Biochemist: The target is a DHHA1 domain-containing protein from Gammaproteobacteria: MKRRLVIGGHDVPVASLPYTLTSDAGHLMAQGETFAACYWDTPDGRVFSLRSADEGLDVSEIAKQYGGGGHRNASGFRVPFGHELTK

The starting binder is a nanobody, numbered sequentially along its chain: QVQLVESGGGVVQAGGSLRLSCAASGSIDYIITSAWYRQAPGNVRRLVAAINSDGKPTNYEDSVRGRFTISRDNAENTVSLQMNSLKPEDTAIYYCNVLAFLDDPLRLLDSWGQGTQVTVSS

Computed backbone of the complex, before any changes:
Amino acid sequence: MKRRLVIGGHDVPVASLPYTLTSDAGHLMAQGETFAACYWDTPDGRVFSLRSADEGLDVSEIAKQYGGGGHRNASGFRVPFGHELTK
Amino acid sequence: QVQLVESGGGVVQAGGSLRLSCAASGSIDYIITSAWYRQAPGNVRRLVAAINSDGKPTNYEDSVRGRFTISRDNAENTVSLQMNSLKPEDTAIYYCNVLAFLDDPLRLLDSWGQGTQVTVSS
């Protein structure tokens, strides 16, 4: 499933994918974008994997806004169900 | 893969203290966040405390604020929960959680421990 969401104030492509696919899909989706997000759900919330190209944003700074973190081009966070990013 | 081993649970009198510890092992590139959740009998599992990679706590459940302190040791890949002024309502199974990148390939993983029982008696 692909769509767009506003994450960290940026309108970006988003897809719901199994966690094993999020790295490759995220890097592809990030081409020509500020960054891209893939997510999967667990019983305890939604996990987002963020990826950016070198030309894009530092996704660790985006993820920190949601209590997460990571590397410049690969970061993540989890939000509880009920959070705006789960709707 | 990541393995999480919790320790430090047990039985304690109300007003007492316990320190929970969780050691993460495996092919870990980077632990993004670590957290403790708990599940009381008949209830859903809920967040107790979370801490980010910078060592800054990001969340505390309102009922534990001021009594519990989450901390992490990045050198040992360990997250701890110091629980002071324990109350009977703190009785639950406590679970360790990490959100981490694995080394090869660089893949995000949400991993959980098996849980450790904490029982607070009157």
């Amino acid at each position: 499933m692909k769509r767009r969401l506003v994450i960290g104030g940026h309108d970006v492509p988003v897809a719901s994918l199994p966690y094993t696919l999020t790295s490759d899909a995220g890097h592809l989706m990030a081409q020509g974008e500020t960054f891209a997000a893939c997510y999967w759900d667990t019983p305890d919330g939604r996990v987002f994997s963020l990826r950016s190209a070198d030309e894009g944003l530092d996704v660790s700074e985006i993820a920190k806004q949601y209590g997460g973190g990571g590397h410049r081009n690969a970061s993540g966070f989890r939000v509880p169900f009920g959070h705006e990013l789960t709707k | 893969q990541v393995q999480l081993v919790e320790s430090g649970g047990g039985v304690v009198q109300a007003g007492g203290s316990l320190r929970l510890s969780c050691a993460a092992s495996g092919s870990i590139d980077y632990i993004i966040t670590s957290a403790w959740y708990r599940q009381a009998p008949g209830n859903v599992r809920r967040l107790v405390a979370a801490i980010n990679s910078d060592g800054k706590p990001t969340n505390y459940e309102d009922s534990v604020r001021g009594r519990f302190t989450i901390s992490r040791d990045n050198a040992e890949n360990t997250v701890s929960l110091q629980m002071n002024s324990l109350k009977p309502e703190d009785t639950a199974i406590y679970y360790c959680n990490v959100l981490a990148f694995l080394d090869d390939p660089l893949r995000l993983l949400d991993s959980w421990g098996q849980g450790t029982q904490v029982t607070v008696s009157s």

Where does it sit?

Structural biologist: Against target strands bearing Trp40, Val47, Ser49, Arg51 and Arg78, a helical stretch around Tyr19, and a glycine-rich loop from Gly67 to His71. The binder's CDR3 covers the strands, CDR1 meets that loop, and the framework reaches the target's Asp44. All structures and binding effects here are computed, not measured.

Biochemist: What does mutating the binder's Leu108 to Pro, in CDR3, do?

Structural biologist: Predicted affinity falls sharply. Leucine rests against the target's Trp40, Val47 and Ser49, whereas the mutant cannot be placed reliably. Proline probably loses that packing and constrains the backbone.

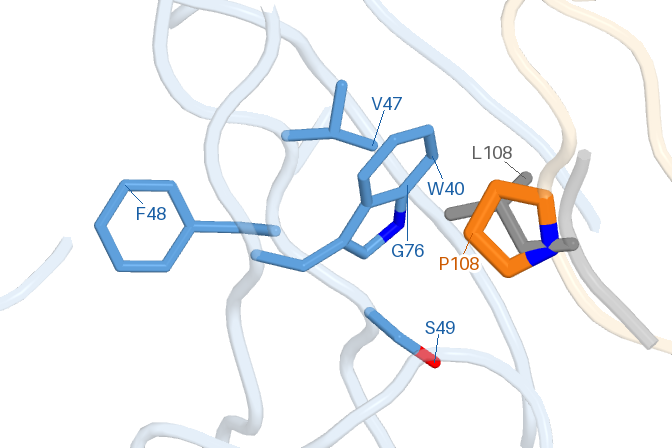
Leu108 to Pro near the target's Trp40, Val47 and Ser49, with the old side chain gray, the new one orange and target residues blue. These views use one predicted model apiece and draw its polar contacts as dashes; the description keeps to bonds found in a majority of the models.

Biochemist: And Leu99 to Pro, Leu106 to Ile and Asp110 to Glu, all in CDR3?

Structural biologist: That mutant is far less likely to bind, by the model. The original residues touch the target's Phe77, His71 and Val47, respectively, and Asp110 forms a salt bridge with its Arg78. No dependable pose emerges, and the mutations' effects cannot be separated.

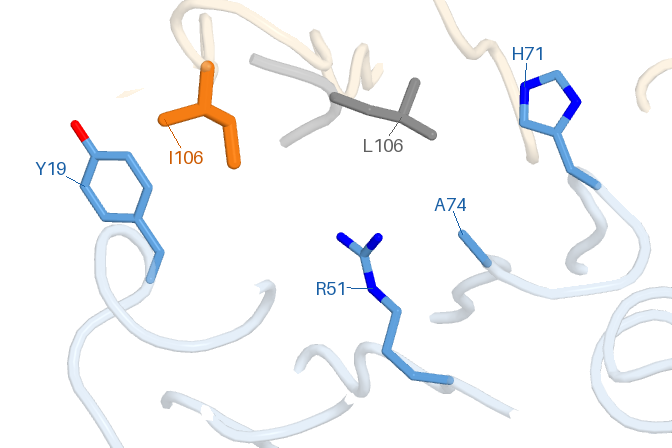
Leu106 to Ile, overlaid on the earlier design's pose, near the target's Arg51, His71 and Ala74.

Biochemist: How about Asn97 to Tyr with Leu106 to Phe?

Structural biologist: Predicted binding is weaker. Asn97 hydrogen-bonds to the target's Arg78, and Leu106's backbone to its Arg51. Both aromatic replacements only graze the target, and the binder's Asp110 loses its salt bridge, so the rings may fit poorly.

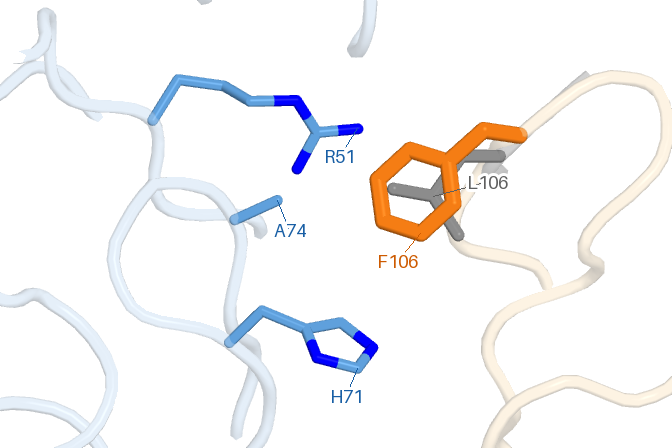
Leu106 to Phe beside the target's Arg51, His71 and Ala74.

Biochemist: Leu99 to Ile with Phe101 to Asp?

Structural biologist: It is a poorer predicted binder. Position 99 shifts from the target's Phe77 to Val47 and Arg78. Asp101 gains a salt bridge with the target's Arg51, but the ring's packing on Ala74 and Ser75 goes, as do the binder's Leu106 contacts. The new charge pair apparently cannot compensate.

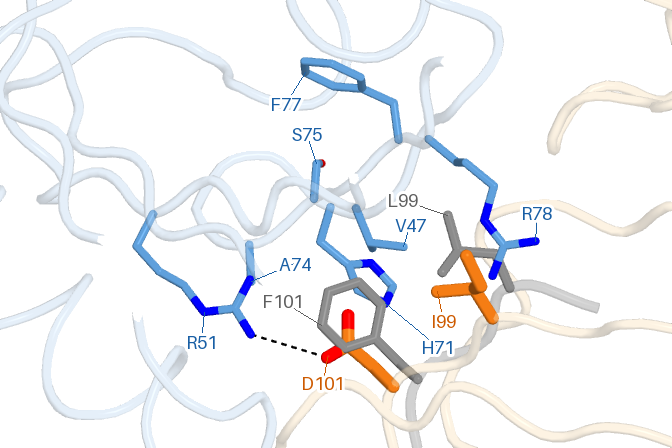
Phe101 to Asp and Leu99 to Ile among the target's Val47, Arg51, Ala74 and Phe77.

Biochemist: What about Ile32 to Ala, in CDR1?

Structural biologist: Predicted affinity rises greatly, and this becomes the working design. Isoleucine touches the target's Gly68, Gly69 and Gly76; alanine keeps only Gly69. Yet the binder's Asp29 and Tyr30 now lie against the target's His71, and its Asp54 pairs with the target's Lys64. A smaller side chain probably lets the binder settle closer to the glycine-rich loop.

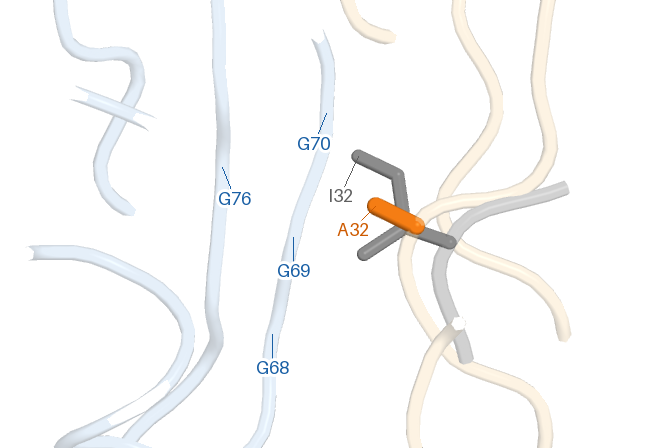
Ile32 to Ala beside the target's Gly68, Gly69 and Gly76.

Biochemist: On that background, Asp29 to Tyr in CDR1 and Asn52 to Arg in CDR2?

Structural biologist: The calculation strongly disfavors them. Tyr29 still touches the target's His71, but without aspartate's hydrogen bond. Arg52 keeps asparagine's contact with the target's Gly67 and also reaches Lys64, whose salt bridge to the binder's Asp54 disappears. Repulsion between the positive charges may contribute.

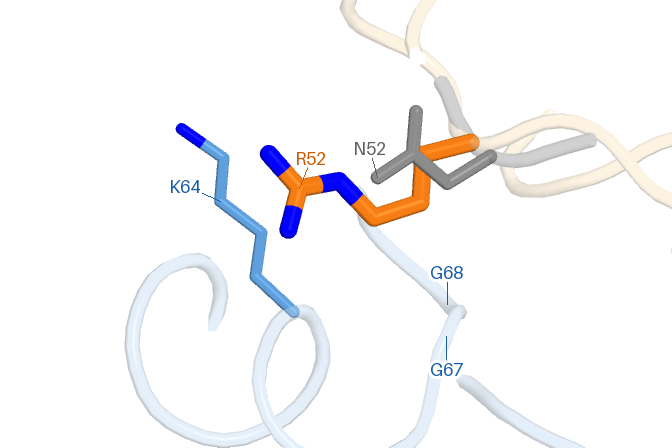
Asn52 to Arg near the target's Lys64, Gly67 and Gly68.

Biochemist: Leu108 to His with Asp110 to Met?

Structural biologist: Predicted binding is much weaker, with no trustworthy pose. Histidine puts a polar ring where leucine meets the target's Trp40, and methionine has no charge to pair with its Arg78. Either could be costly.

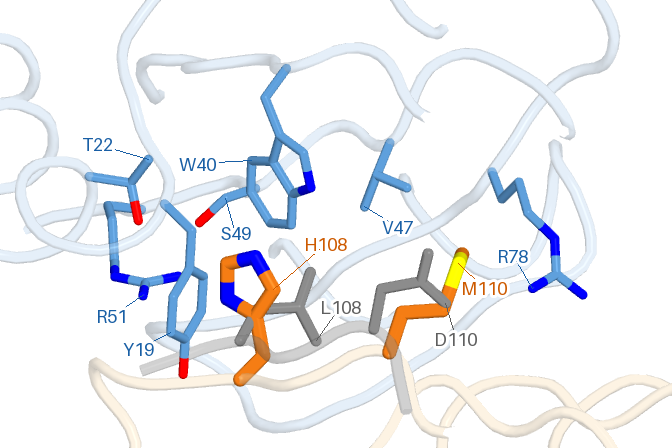
Leu108 to His and Asp110 to Met near the target's Trp40, Ser49 and Arg78.

Biochemist: Leu106 to Gln with Leu108 to Ile?

Structural biologist: This is a far poorer predicted binder. Gln106 keeps a backbone hydrogen bond to the target's Ser23, but loses the one to Arg51 and the packing on Ala74. Ile108 touches the target's Trp40 and Ser49 just as leucine does. The visible losses are at 106, though isoleucine's different branching could matter too.

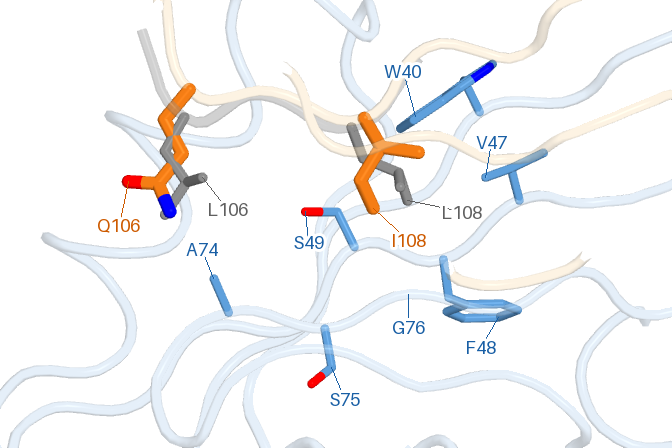
Leu108 to Ile and Leu106 to Gln near the target's Trp40, Ser49 and Ala74.

Biochemist: Phe101 to Leu with Leu108 to Val?

Structural biologist: Predicted affinity drops steeply. Leu101 holds the target's Ala74 but releases Ser75, while Val108 keeps Trp40 and Ser49 and adds Gly76. Farther off, the binder's Asp54 loses its salt bridge, so the smaller side chains may shift the whole binder.

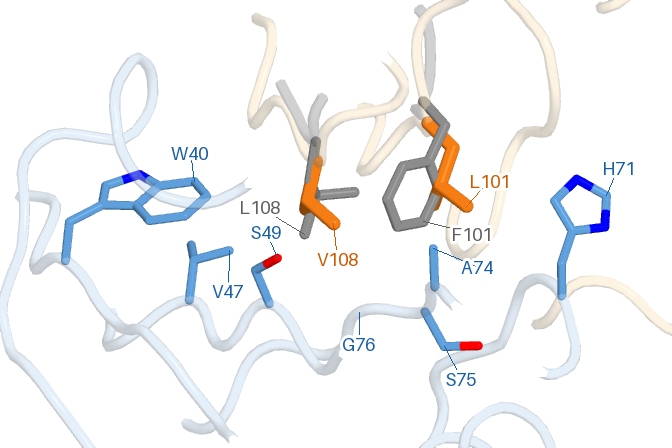
Leu108 to Val and Phe101 to Leu near the target's Trp40, Ser49, Ala74 and Ser75.

Biochemist: And Leu99 to Tyr with Leu108 to Phe?

Structural biologist: The model makes binding far less likely and finds no convincing arrangement. Leu99 sits against the target's Val47, Phe77 and Arg78, and Leu108 against Trp40 and Ser49. Those spaces may be too tight for rings.

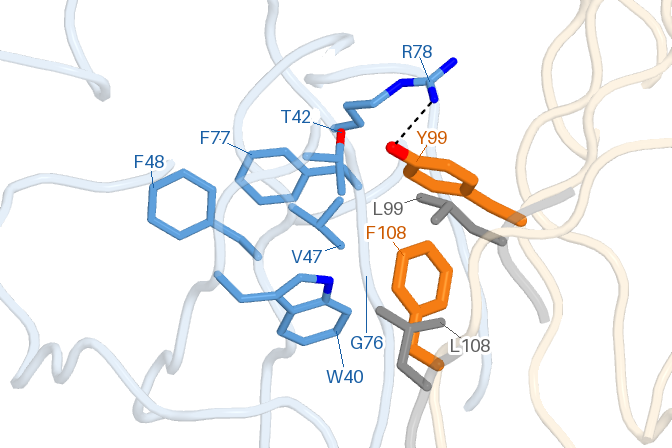
Leu108 to Phe and Leu99 to Tyr among the target's Trp40, Val47, Phe77 and Arg78.

Biochemist: What does Asp54 to Glu do, in CDR2?

Structural biologist: Predicted affinity is essentially unchanged, so the working design stays. Glutamate keeps the salt bridge with the target's Lys64 and adds some packing against it. That flexible lysine seems to accommodate either length of acid.

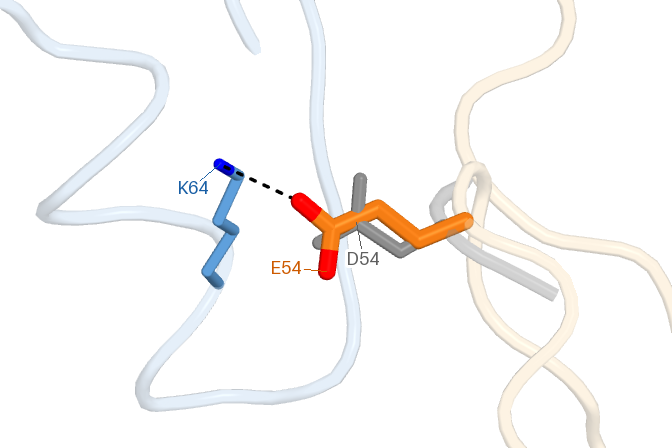
Asp54 to Glu beside the target's Lys64.

Biochemist: Phe101 to Leu by itself?

Structural biologist: Predicted binding weakens. The ring lies on the target's Ala74 and Ser75, while leucine only brushes that area, suggesting that a broad, flat side chain fits better. The fall is smaller than with Leu108 to Val included, so valine probably carries its own cost.

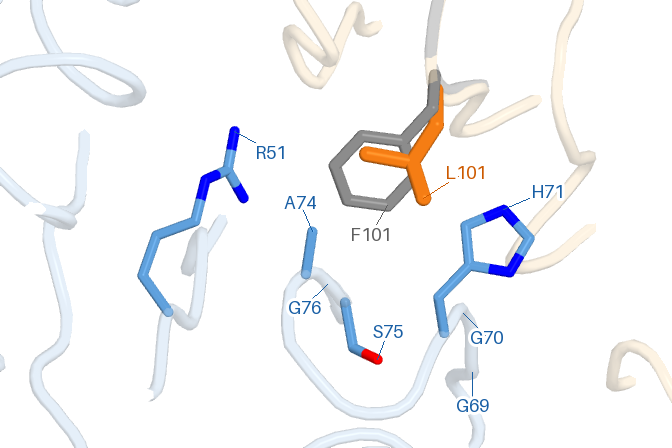
Phe101 to Leu near the target's His71, Ala74 and Ser75.

Biochemist: Asp29 to Lys, Tyr30 to Asp and Ala32 to Val, in CDR1?

Structural biologist: The calculation disfavors this mutant. Lys29 hardly reaches the target's His71. Asp30 takes over the hydrogen bond to it, but loses tyrosine's contact with Gly70. Val32 touches the target's Gly68 as well as Gly69, recalling isoleucine; renewed bulk may hurt, though it isn't isolated here.

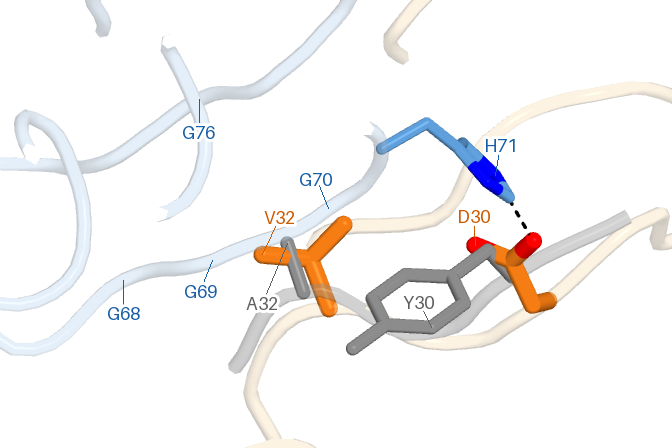
Ala32 to Val and Tyr30 to Asp along the target's Gly68, Gly69, Gly70 and His71.

Biochemist: Tyr30 to Phe with Arg107 to Ala, the latter in CDR3?

Structural biologist: Predicted binding holds about level, and neither is kept. Phe30 covers the target's Gly70 and His71 like tyrosine, although the binder's Asp29 lets go of His71. Ala107 gives up most of arginine's packing on the target's Tyr19 and Thr20. Neither the hydroxyl nor the arginine looks essential.

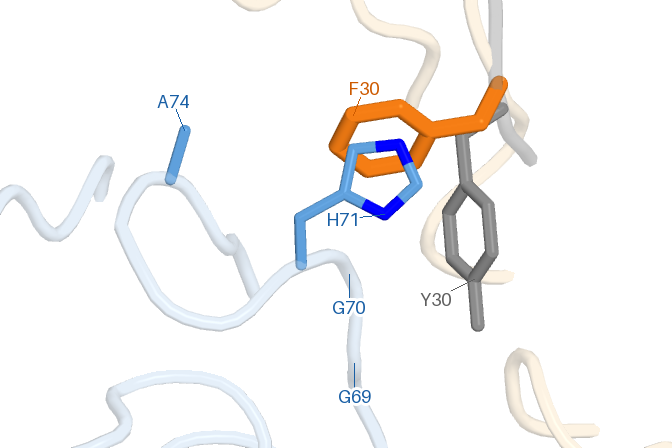
Tyr30 to Phe beside the target's Gly70 and His71.

Biochemist: Asp54 to Glu with Arg107 to Gln?

Structural biologist: This is a better predicted binder, and both mutations enter the working design. Glu54 preserves the salt bridge to the target's Lys64. Gln107 still touches the target's Thr20 and adds hydrogen bonds to Thr22 and the backbone of Tyr19. Since Glu54 alone is neutral, the gain probably comes from glutamine, whose amide can both donate and accept hydrogen bonds.

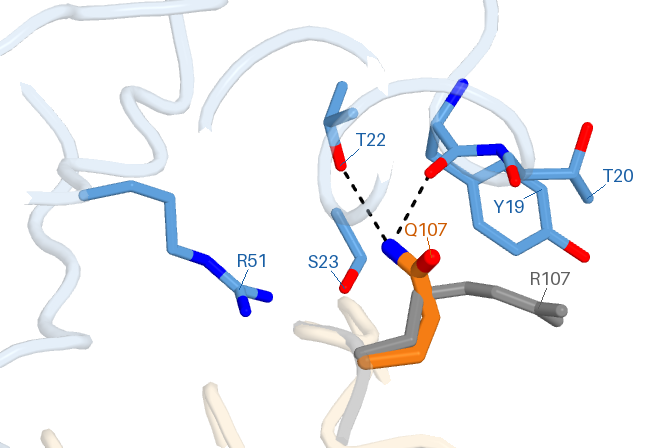
Arg107 to Gln near the target's Tyr19, Thr20 and Thr22.

Biochemist: Pro105 to Asp, in CDR3?

Structural biologist: The calculation is about indifferent, so it isn't adopted. Proline makes no lasting contact, while aspartate's backbone hydrogen-bonds to the target's Ser23. That bond alone seems to be worth little.

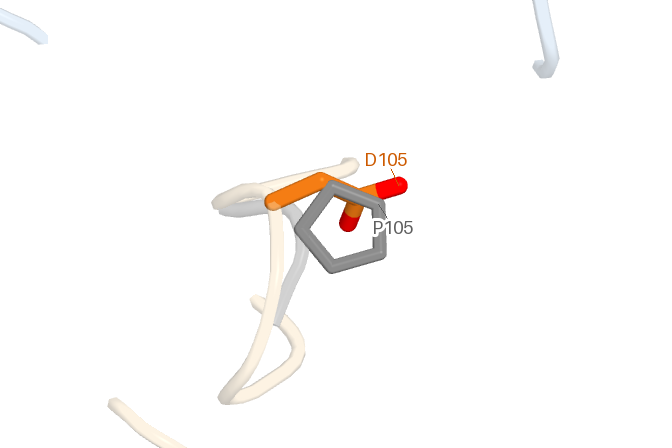
Pro105 to Asp, with no target residue close enough to be drawn.

Biochemist: Tyr30 to Gly and Thr33 to Ser in CDR1, together with Pro105 to Asp?

Structural biologist: Predicted binding is stronger, and all three join the working design. Gly30 and Ser33 give up most of their predecessors' packing on the target's glycine-rich loop. Instead, the backbones of the binder's Ala32 and Asp29 hydrogen-bond to the target's Gly69 backbone and His71, respectively. Asp105 bonds to the target's Ser23 but sits near its like-charged Asp24. As Asp105 alone changes little, the trimmed CDR1 probably helps by letting the backbones meet.

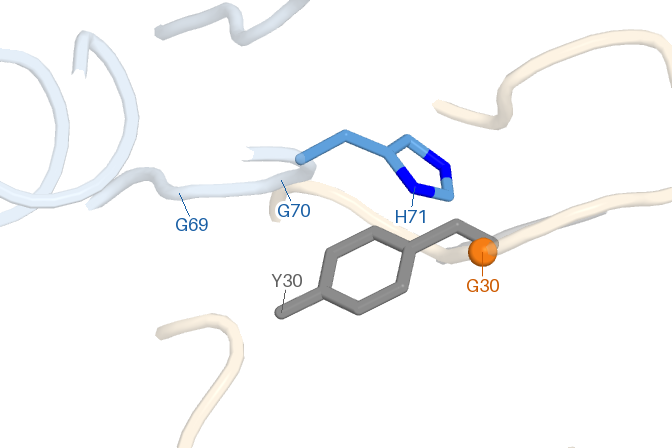
Tyr30 to Gly beside the target's Gly69, Gly70 and His71.

Biochemist: Ser53 to Tyr in CDR2, with Leu108 to Ala?

Structural biologist: Predicted affinity falls a long way. Tyr53 still touches the target's Gly69 but loses serine's hydrogen bond to the Gly68 backbone, and CDR1's new backbone bonds vanish. Ala108 scarcely reaches the target's Trp40. Crowding at one spot and a gap at the other could both contribute.

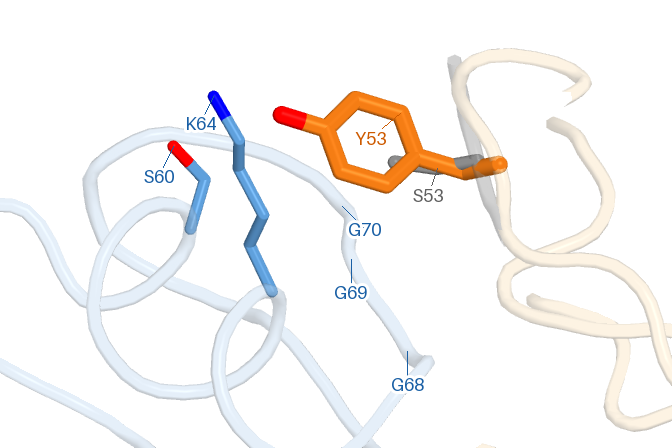
Ser53 to Tyr near the target's Lys64, Gly68 and Gly69.

Biochemist: Ser33 to Arg with Leu99 to Ala?

Structural biologist: The mutant is strongly disfavored by the calculation, and its placement is uncertain. Arginine brings bulk where serine just skims the target's Gly67 and Gly68, while alanine is probably too short to replace leucine against Val47 and Phe77.

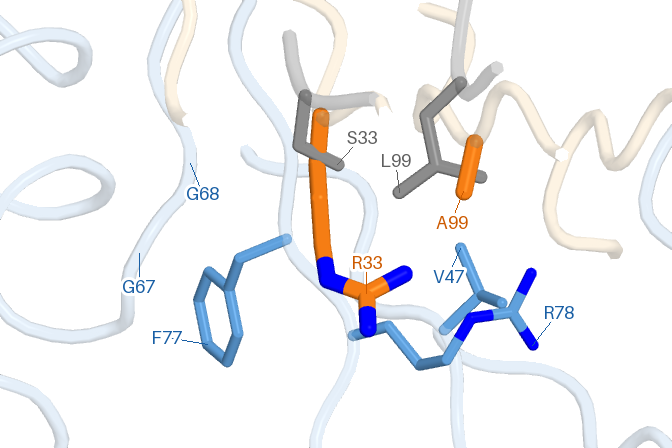
Ser33 to Arg and Leu99 to Ala, overlaid on the earlier design's pose, near the target's Val47, Gly67, Gly68 and Phe77.

Biochemist: Which design comes out best overall?

Structural biologist: The one carrying Tyr30 to Gly, Ile32 to Ala, Thr33 to Ser, Asp54 to Glu, Pro105 to Asp and Arg107 to Gln. It is a far better predicted binder than the start, with a confidently modelled interface: QVQLVESGGGVVQAGGSLRLSCAASGSIDGIASSAWYRQAPGNVRRLVAAINSEGKPTNYEDSVRGRFTISRDNAENTVSLQMNSLKPEDTAIYYCNVLAFLDDDLQLLDSWGQGTQVTVSS

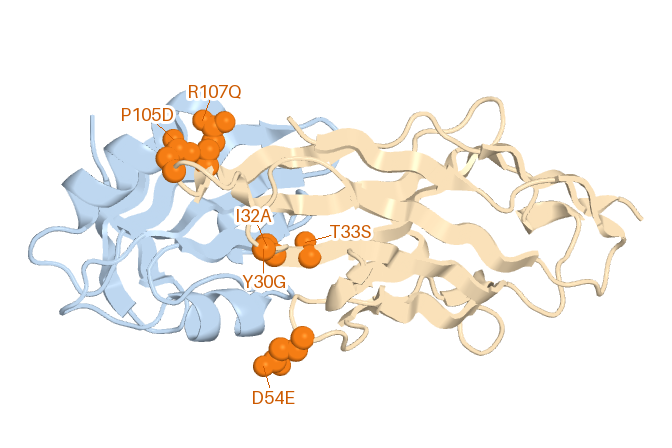
The whole final complex, with the target pale blue, the binder pale orange and side chains that differ from the start as orange spheres.

Biochemist: So what does this target want from a binder?

Structural biologist: The predictions favor hydrophobic CDR3 side chains on its strands: Leu108 against the target's Trp40 and Ser49, Leu99 against Val47 and Phe77, Phe101 over Ala74 and Ser75, and Leu106 by His71 and Ala74. Every mutant altering these is disfavored, though only 101 and 108 are changed singly.

Facing the glycine-rich loop, they favor small residues, most clearly Ala32, along with Gly30, Ser33 and Ser53, apparently so the binder can hydrogen-bond to exposed backbone. Acids at binder positions 54 and 110 pair with the target's Lys64 and Arg78, and the framework's Arg45 pairs with its Asp44. Glutamine is favored at 107, although its hydrogen bonds do not persist in the final model.

By these predictions, avoid bulk against the glycine-rich loop, positive charge beside the target's Lys64, and proline, polar or resized replacements for the hydrophobic CDR3 residues.